# A minibinder against the helix and loop surface of a Mucorales glutaredoxin domain

The binder covers one face of a helix, together with the loop leading into it, on a glutaredoxin domain-containing protein from Mucorales. An exposed tyrosine marks the loop. The helix begins with a glycine, hydrophobic side chains and an arginine, and ends in a cluster of aspartates. Every structure and binding outcome described here comes from computational prediction, not from measurement.

Target sequence: MSVVTSGVKELVKKFIAENKVAVFSKTYCGFSIRAKDLLDDLNVDYKTIELNEHPEGGSIQDYLTEFTKQSTVPNIFINQQHIGGNSDLQAAHSSGKLAKLLKKD

Starting binder, 80 residues: SMTERLRARVIRLGTRVVLRMLERRRELRRAGRPLTPADQEAAREYLAAVDLLIAVNEDPGVDLEGAERRFAELGRKLDQ

The two are predicted to dock like this:
């Protein structure tokens, strides 16, 4: 069982704060791959933490579950707002909402 | 179990192959040239490969041996 430390909480908050588009993912997750591919196609500068390769990945995922009520990857933030997973990102794109979010400072 | 070990193996192979295909897509984008019919076919193969990787991870009824063969075939095409 993973323990969520203050260091993990701060790491997650810092990552979200420092990166306009922040993606928590796993390398083997096809939905994570789809989300990254959409962002690549739109020429979006995003940063990832690959939870399956991070020493504290389990604790990070546990904290994200508490913080967002989403236990799954991808777990996506834009402008510090929780967007959700791949289906949420795809829906935001098709509705034009994603383009608006990406234009905001 | 043997099925779980096979699934784990197929996930490792499929992940490696799909990530290589994704990198080729990134390279194509950076190059900036017009897409050929071959590029469009590769894009369709990539999307199907991602769907297959999802199925291997999520669908207990997926044909794991068939998925392994398909990922191996795609890997060989990338080596060309």
């Amino acid at each position: 069982m993973s323990v969520v430390t203050s260091g993990v909480k701060e790491l997650v908050k810092k990552f979200i704060a420092e990166n306009k588009v922040a993606v928590f993912s796993k390398t083997y997750c096809g939905f994570s791959i789809r989300a990254k591919d959409l962002l690549d196609d739109l020429n979006v500068d995003y940063k990832t933490i690959e939870l399956n390769e991070h020493p504290e990945g389990g604790s990070i995922q546990d904290y994200l579950t508490e913080f967002t009520k989403q236990s799954t990857v991808p777990n996506i933030f834009i402008n510090q707002q929780h967007i959700g997973g791949n289906s949420d990102l795809q829906a935001a794109h098709s509705s034009g909402k994603l383009a608006k979010l990406l234009k905001k400072d | 179990s043997m099925t779980e070990r096979l699934r784990a193996r197929v996930i490792r192979l499929g992940t490696r192959v799909v990530l290589r295909m994704l990198e080729r897509r990134r390279e194509l984008r950076r190059a900036g040239r017009p897409l050929t019919p071959a590029d469009q076919e590769a894009a369709r193969e990539y999307l199907a490969a991602v769907d297959l990787l999802i199925a291997v991870n999520e669908d207990p009824g997926v044909d794991l041996e068939g998925a392994e063969r398909r990922f191996a075939e795609l890997g060989r095409k990338l080596d060309q």

Binder helix 1 runs from target Y28, past I33, to the acidic D37, D40 and D41. Helix 2 lies alongside it, over target G30, F31 and R34. Each design is made from and compared with the template, meaning the best design so far.

## Helix 2 and the start of the target helix

The first design carries D51I, replacing a helix 2 aspartate that forms a salt bridge with target R34. Predicted affinity decreases sharply. The binder can no longer be placed reliably on the target, probably because isoleucine offers the arginine neither an opposite charge nor a hydrogen bond. D51 stays.

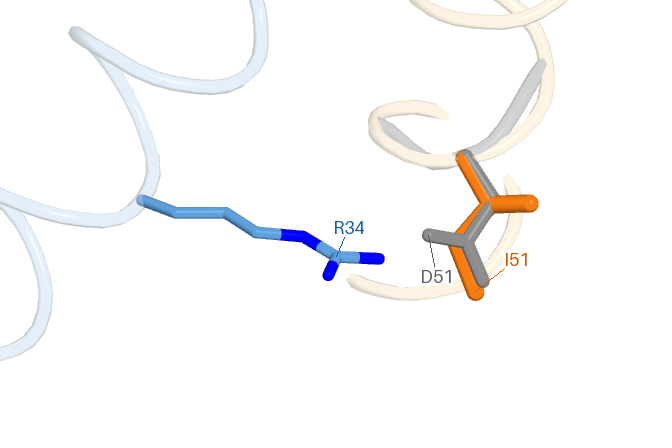
D51I is laid onto the template's pose beside target R34, with the old side chain in gray, the new one in orange and the target in blue. The close-ups each come from a single predicted structure, whose polar contacts are dashed; the text goes by what most predictions agree on, which may be fewer bonds.

I54F changes a residue one turn along, which rests against target G30 and F31. Predicted binding is greatly reduced, and no dependable arrangement of the complex emerges. Glycine lets a partner come close to the target backbone, and a rigid phenyl ring may not fit the space that isoleucine fills there. The template keeps I54.

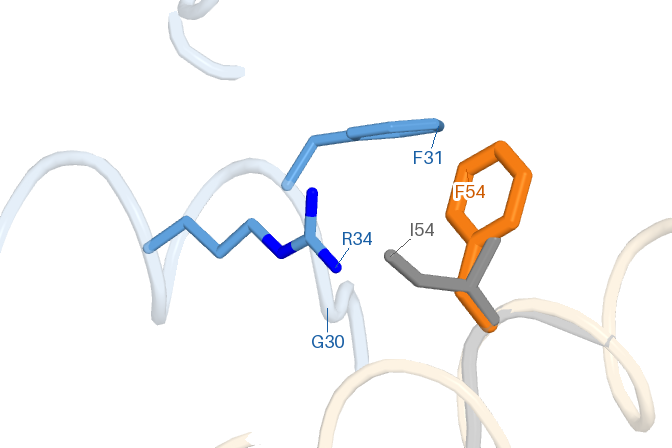
I54F is overlaid on the template's pose, with target G30, F31 and R34.

## The loop around target Y28

Binder T15, on helix 1, lies against target Y28, and T15V swaps its hydroxyl for a methyl group. The mutation is expected to reduce affinity and is not kept. The binder's position becomes uncertain. Since the two side chains have nearly the same shape, polarity may matter, although the template shows no hydrogen bond from T15 to the target.

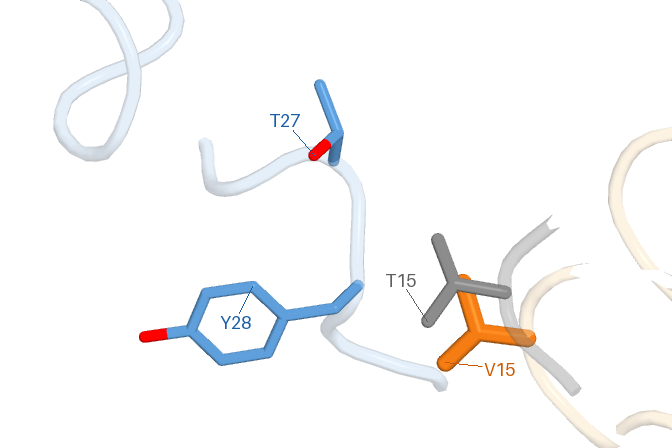
T15V is shown next to target T27 and Y28.

T15L puts a longer hydrophobic side chain at the same contact with target Y28. Predicted affinity decreases steeply, so the threonine remains. The prediction does not settle on a binding mode, but crowding against the loop may add to the cost of losing the hydroxyl.

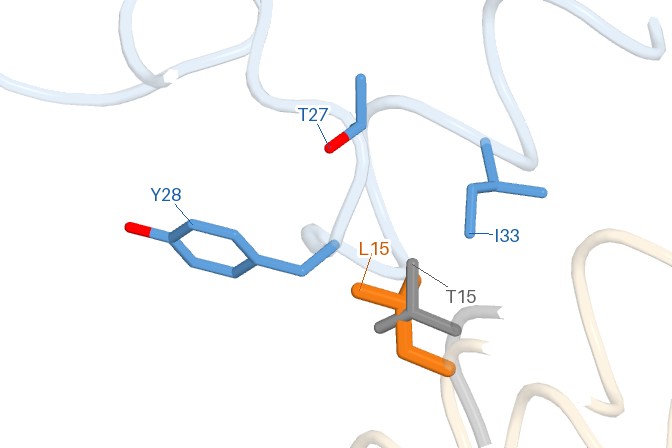
T15L appears with target T27, Y28 and I33.

T15G removes the side chain that meets target Y28 altogether. Predicted binding is reduced, and the mutation is set aside. No new contacts can be trusted. Glycine gives the tyrosine little to lean on and tends to loosen helices, and either effect could contribute.

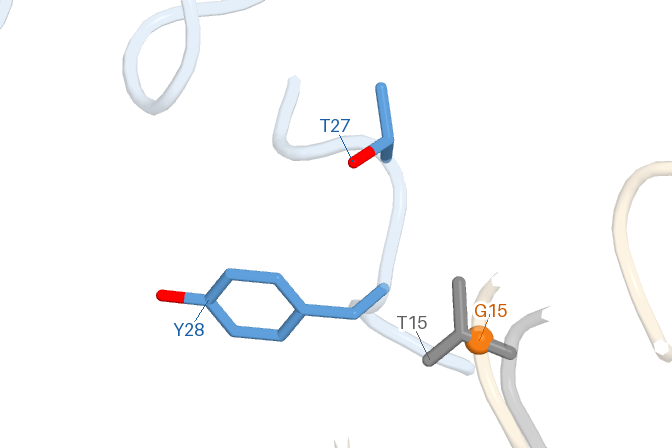
T15G is shown beside target T27 and Y28.

## The acidic patch and positions beyond it

Y46Q replaces the binder's Y46, a helix 2 tyrosine that sits against target D37. Predicted affinity decreases, and the complex is poorly defined. Glutamine can still form hydrogen bonds, but it probably cannot replace the broad, rigid surface of the ring. The tyrosine is retained.

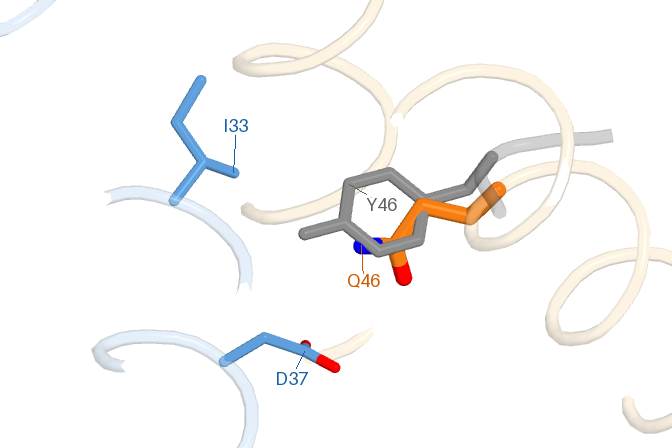
Binder mutation Y46Q is drawn with target I33 and D37.

G66A adds a methyl group in helix 3, at a position with no lasting contact with the target. Predicted binding is essentially unchanged. The alanine does not engage the target either, and any stabilization of the helix brings no evident benefit, so the template keeps G66.

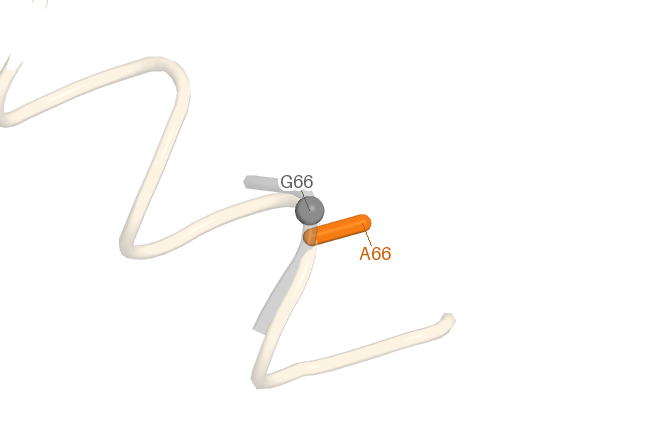
G66A is shown with no target residue near enough to draw.

Back on helix 1, R25N replaces an arginine that pairs with target D37. The change is expected to reduce affinity greatly and is dropped. It leaves no convincing placement for the binder. Asparagine is neutral and much shorter, so it probably complements the acidic patch less well.

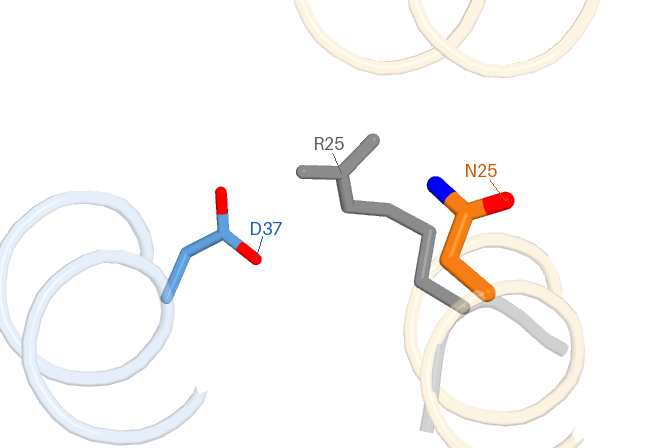
R25N is superimposed on the template's pose near target D37.

The design with R26L alters an arginine that lies against target D40, forms a salt bridge with it and hydrogen-bonds to target Y46. Predicted binding is much reduced, with no reliable bound structure. Leucine can supply neither polar interaction, which is the likely cause. R26 stays.

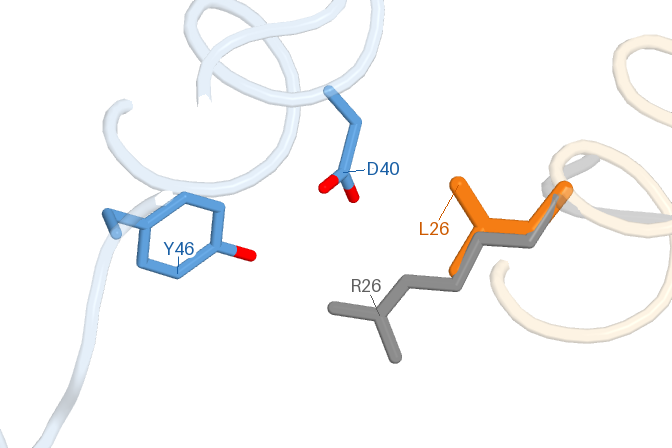
R26L is laid onto the template's pose, with target D40 and Y46.

At the other end of the target helix, I54L exchanges the isoleucine over target G30 and F31 for its isomer. Predicted affinity decreases markedly, and the template stands. The binder's orientation is left in doubt. Size and hydrophobicity hardly change, so, as with phenylalanine, the result suggests that this site is sensitive to shape.

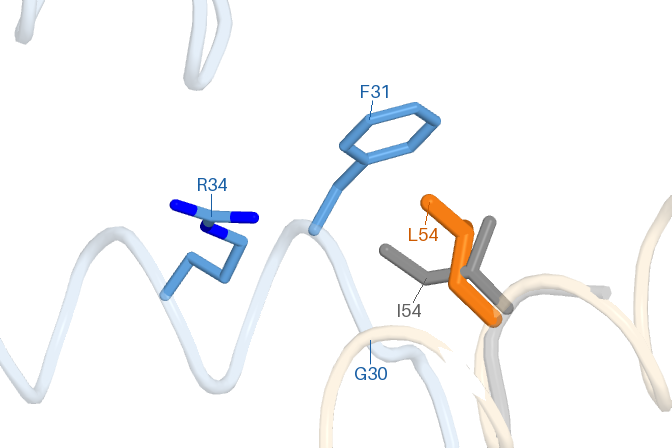
I54L is shown against target G30, F31 and R34.

R29F replaces a helix 1 arginine that forms salt bridges with target D37, D40 and D41 and lies against the latter two. Predicted binding is severely reduced, so R29 is kept. No clear complex forms in the prediction, plausibly because an uncharged ring is a poor partner for clustered carboxylates.

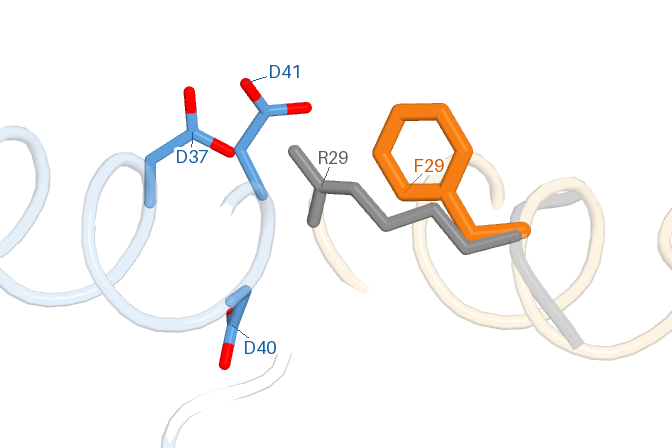
R29F is overlaid on the template's pose among target D37, D40 and D41.

## Helix 1 near target T27, Y28 and I33

T15I returns to the threonine against target Y28, keeping its branching while making it larger and nonpolar. Predicted affinity decreases greatly, and the binding mode is unresolved, so T15 remains. Leucine and isoleucine both cost more than valine or glycine, which suggests a tight site suited to a small, partly polar side chain.

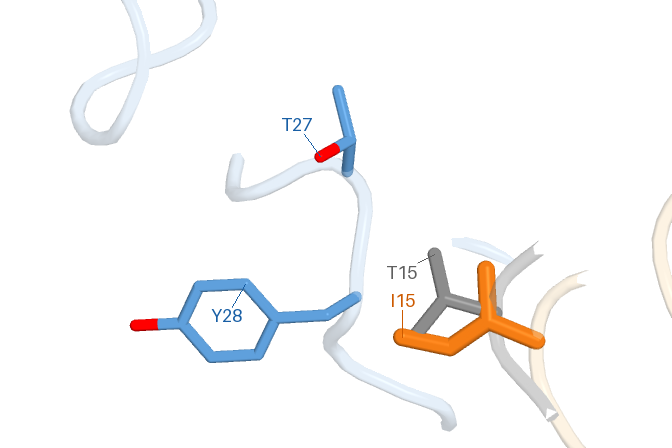
T15I is drawn alongside target T27 and Y28.

One turn along, L19Q puts a polar amide in place of a leucine that touches target I33. Predicted binding is greatly improved, and this design becomes the template. Q19 hydrogen-bonds to the backbone of target T27. Elsewhere, binder T15 gains contact with T27, binder L53 meets target Y28, and binder Y46 adds a hydrogen bond to target D37. In exchange, binder V18 leaves target I33, R25 loses its salt bridge to target D37, and R29 no longer rests against target D41. The directional backbone bond may anchor the loop and seat the binder a little differently.

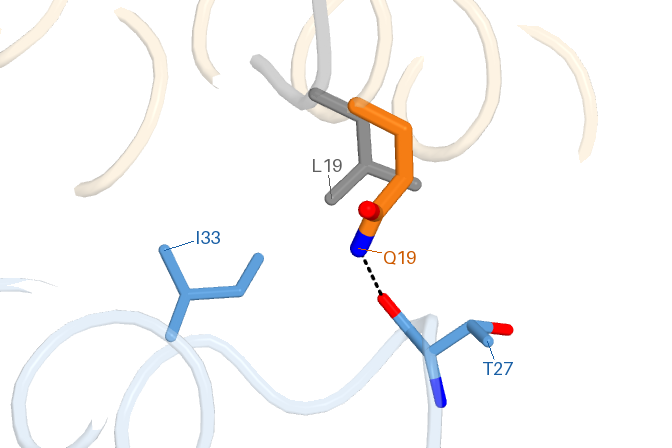
L19Q is shown with target T27 and I33.

## Along the face of the target helix

In the L19Q template, binder V50 nestles against target G30 and I33, and V50H replaces it with a polar ring. This is expected to reduce affinity strongly. The binder finds no dependable position, probably because histidine is too bulky and polar for such a close hydrophobic contact. V50 is retained.

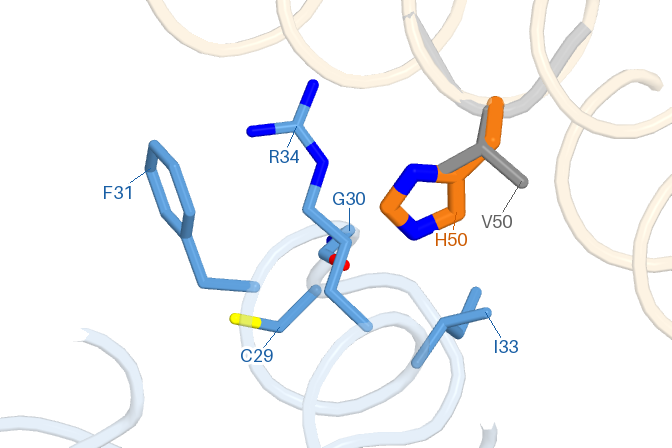
V50H is laid onto the template's pose, with target C29, G30, F31, I33 and R34.

A43D adds a negative charge at a helix 2 position with no consistent target contact. Predicted affinity decreases, and the alanine stays. D43 makes no stable contact either, but binder L53 leaves target Y28, while R25 regains its salt bridge to target D37 and V50 touches target R34. These mixed shifts do not clearly explain the result, though longer-range repulsion from the acidic patch is possible.

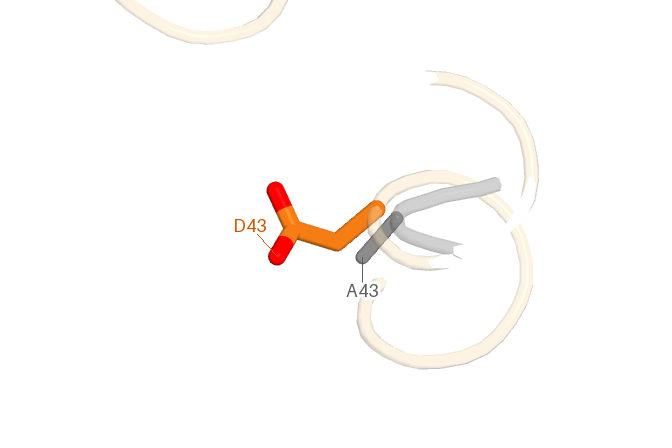
A43D is shown without target residues, as none lies close enough.

L22R replaces a helix 1 leucine that only grazes target D37 and D40. The mutation is expected to enhance affinity, and the template becomes L19Q+L22R. R22 forms salt bridges with both aspartates and takes over the hydrogen bond to target Y46 from binder R26. It also comes near the like charge of target K36, but the new pairings appear to outweigh that cost.

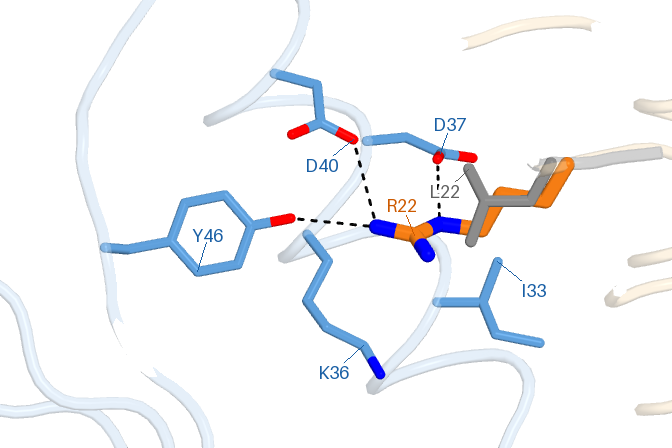
L22R is drawn among target I33, K36, D37, D40 and Y46.

I54V trims one carbon from the isoleucine that covers target G30 and F31. Predicted binding is greatly reduced, and I54 is kept. V54 merely brushes target Y28 and G30. Binder I11 also loses its contact with target Y28, V50 leaves target G30, and the bond from Q19 to the target backbone disappears. Together with the phenylalanine and leucine results, this suggests that both the length and the branching of isoleucine help seat the interface.

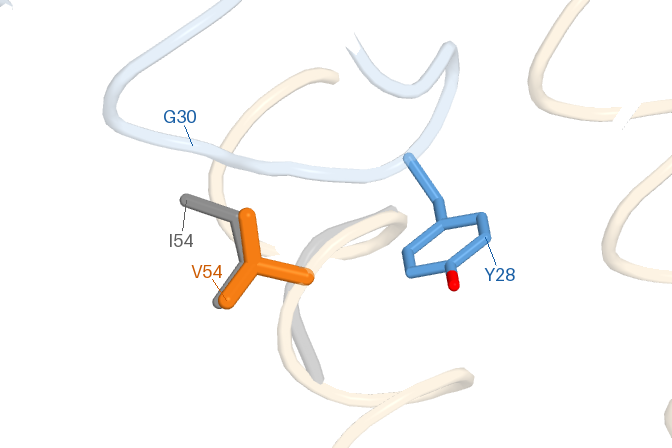
I54V is shown with target Y28 and G30, with the old binder laid onto the new pose.

## The interface as a whole

The best design overall is L19Q+L22R. Its predicted binding is greatly improved over the start, and its interface is modelled with confidence.

Final sequence: SMTERLRARVIRLGTRVVQRMRERRRELRRAGRPLTPADQEAAREYLAAVDLLIAVNEDPGVDLEGAERRFAELGRKLDQ

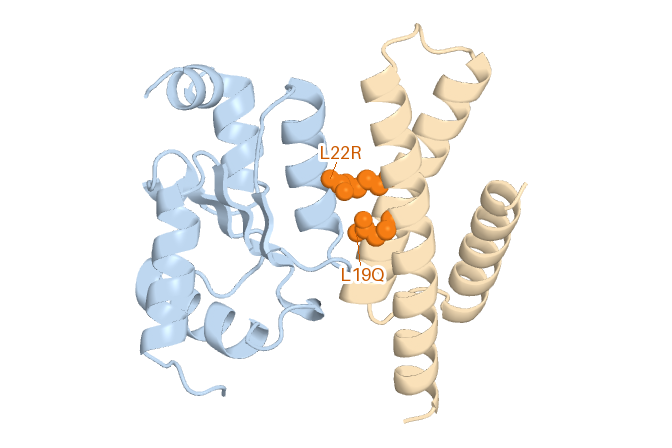
The whole final complex is shown with the target in pale blue, the binder in pale orange and the side chains changed by L19Q+L22R as orange spheres.

At the target's loop, the predictions favor a hydrogen-bonding side chain at binder position 19, where glutamine reaches the T27 backbone, and a small threonine at 15. Binder I11 and L53 flank target Y28, while N57 bonds to its backbone. Over target G30, F31 and I33, they favor closely fitted, branched hydrophobic residues, binder V50 and I54, with an acidic D51 beside them for target R34.

Facing target D37, D40 and D41, the predictions favor long, positive side chains, here arginines at binder positions 22, 25, 26 and 29, supported by the ring and hydroxyl of binder Y46. They weigh against neutral replacements at 25, 26, 29 or 51, nonpolar residues or glycine at 15, glutamine at 46, a bulky polar ring at 50, a reshaped side chain at 54 and a negative charge at 43.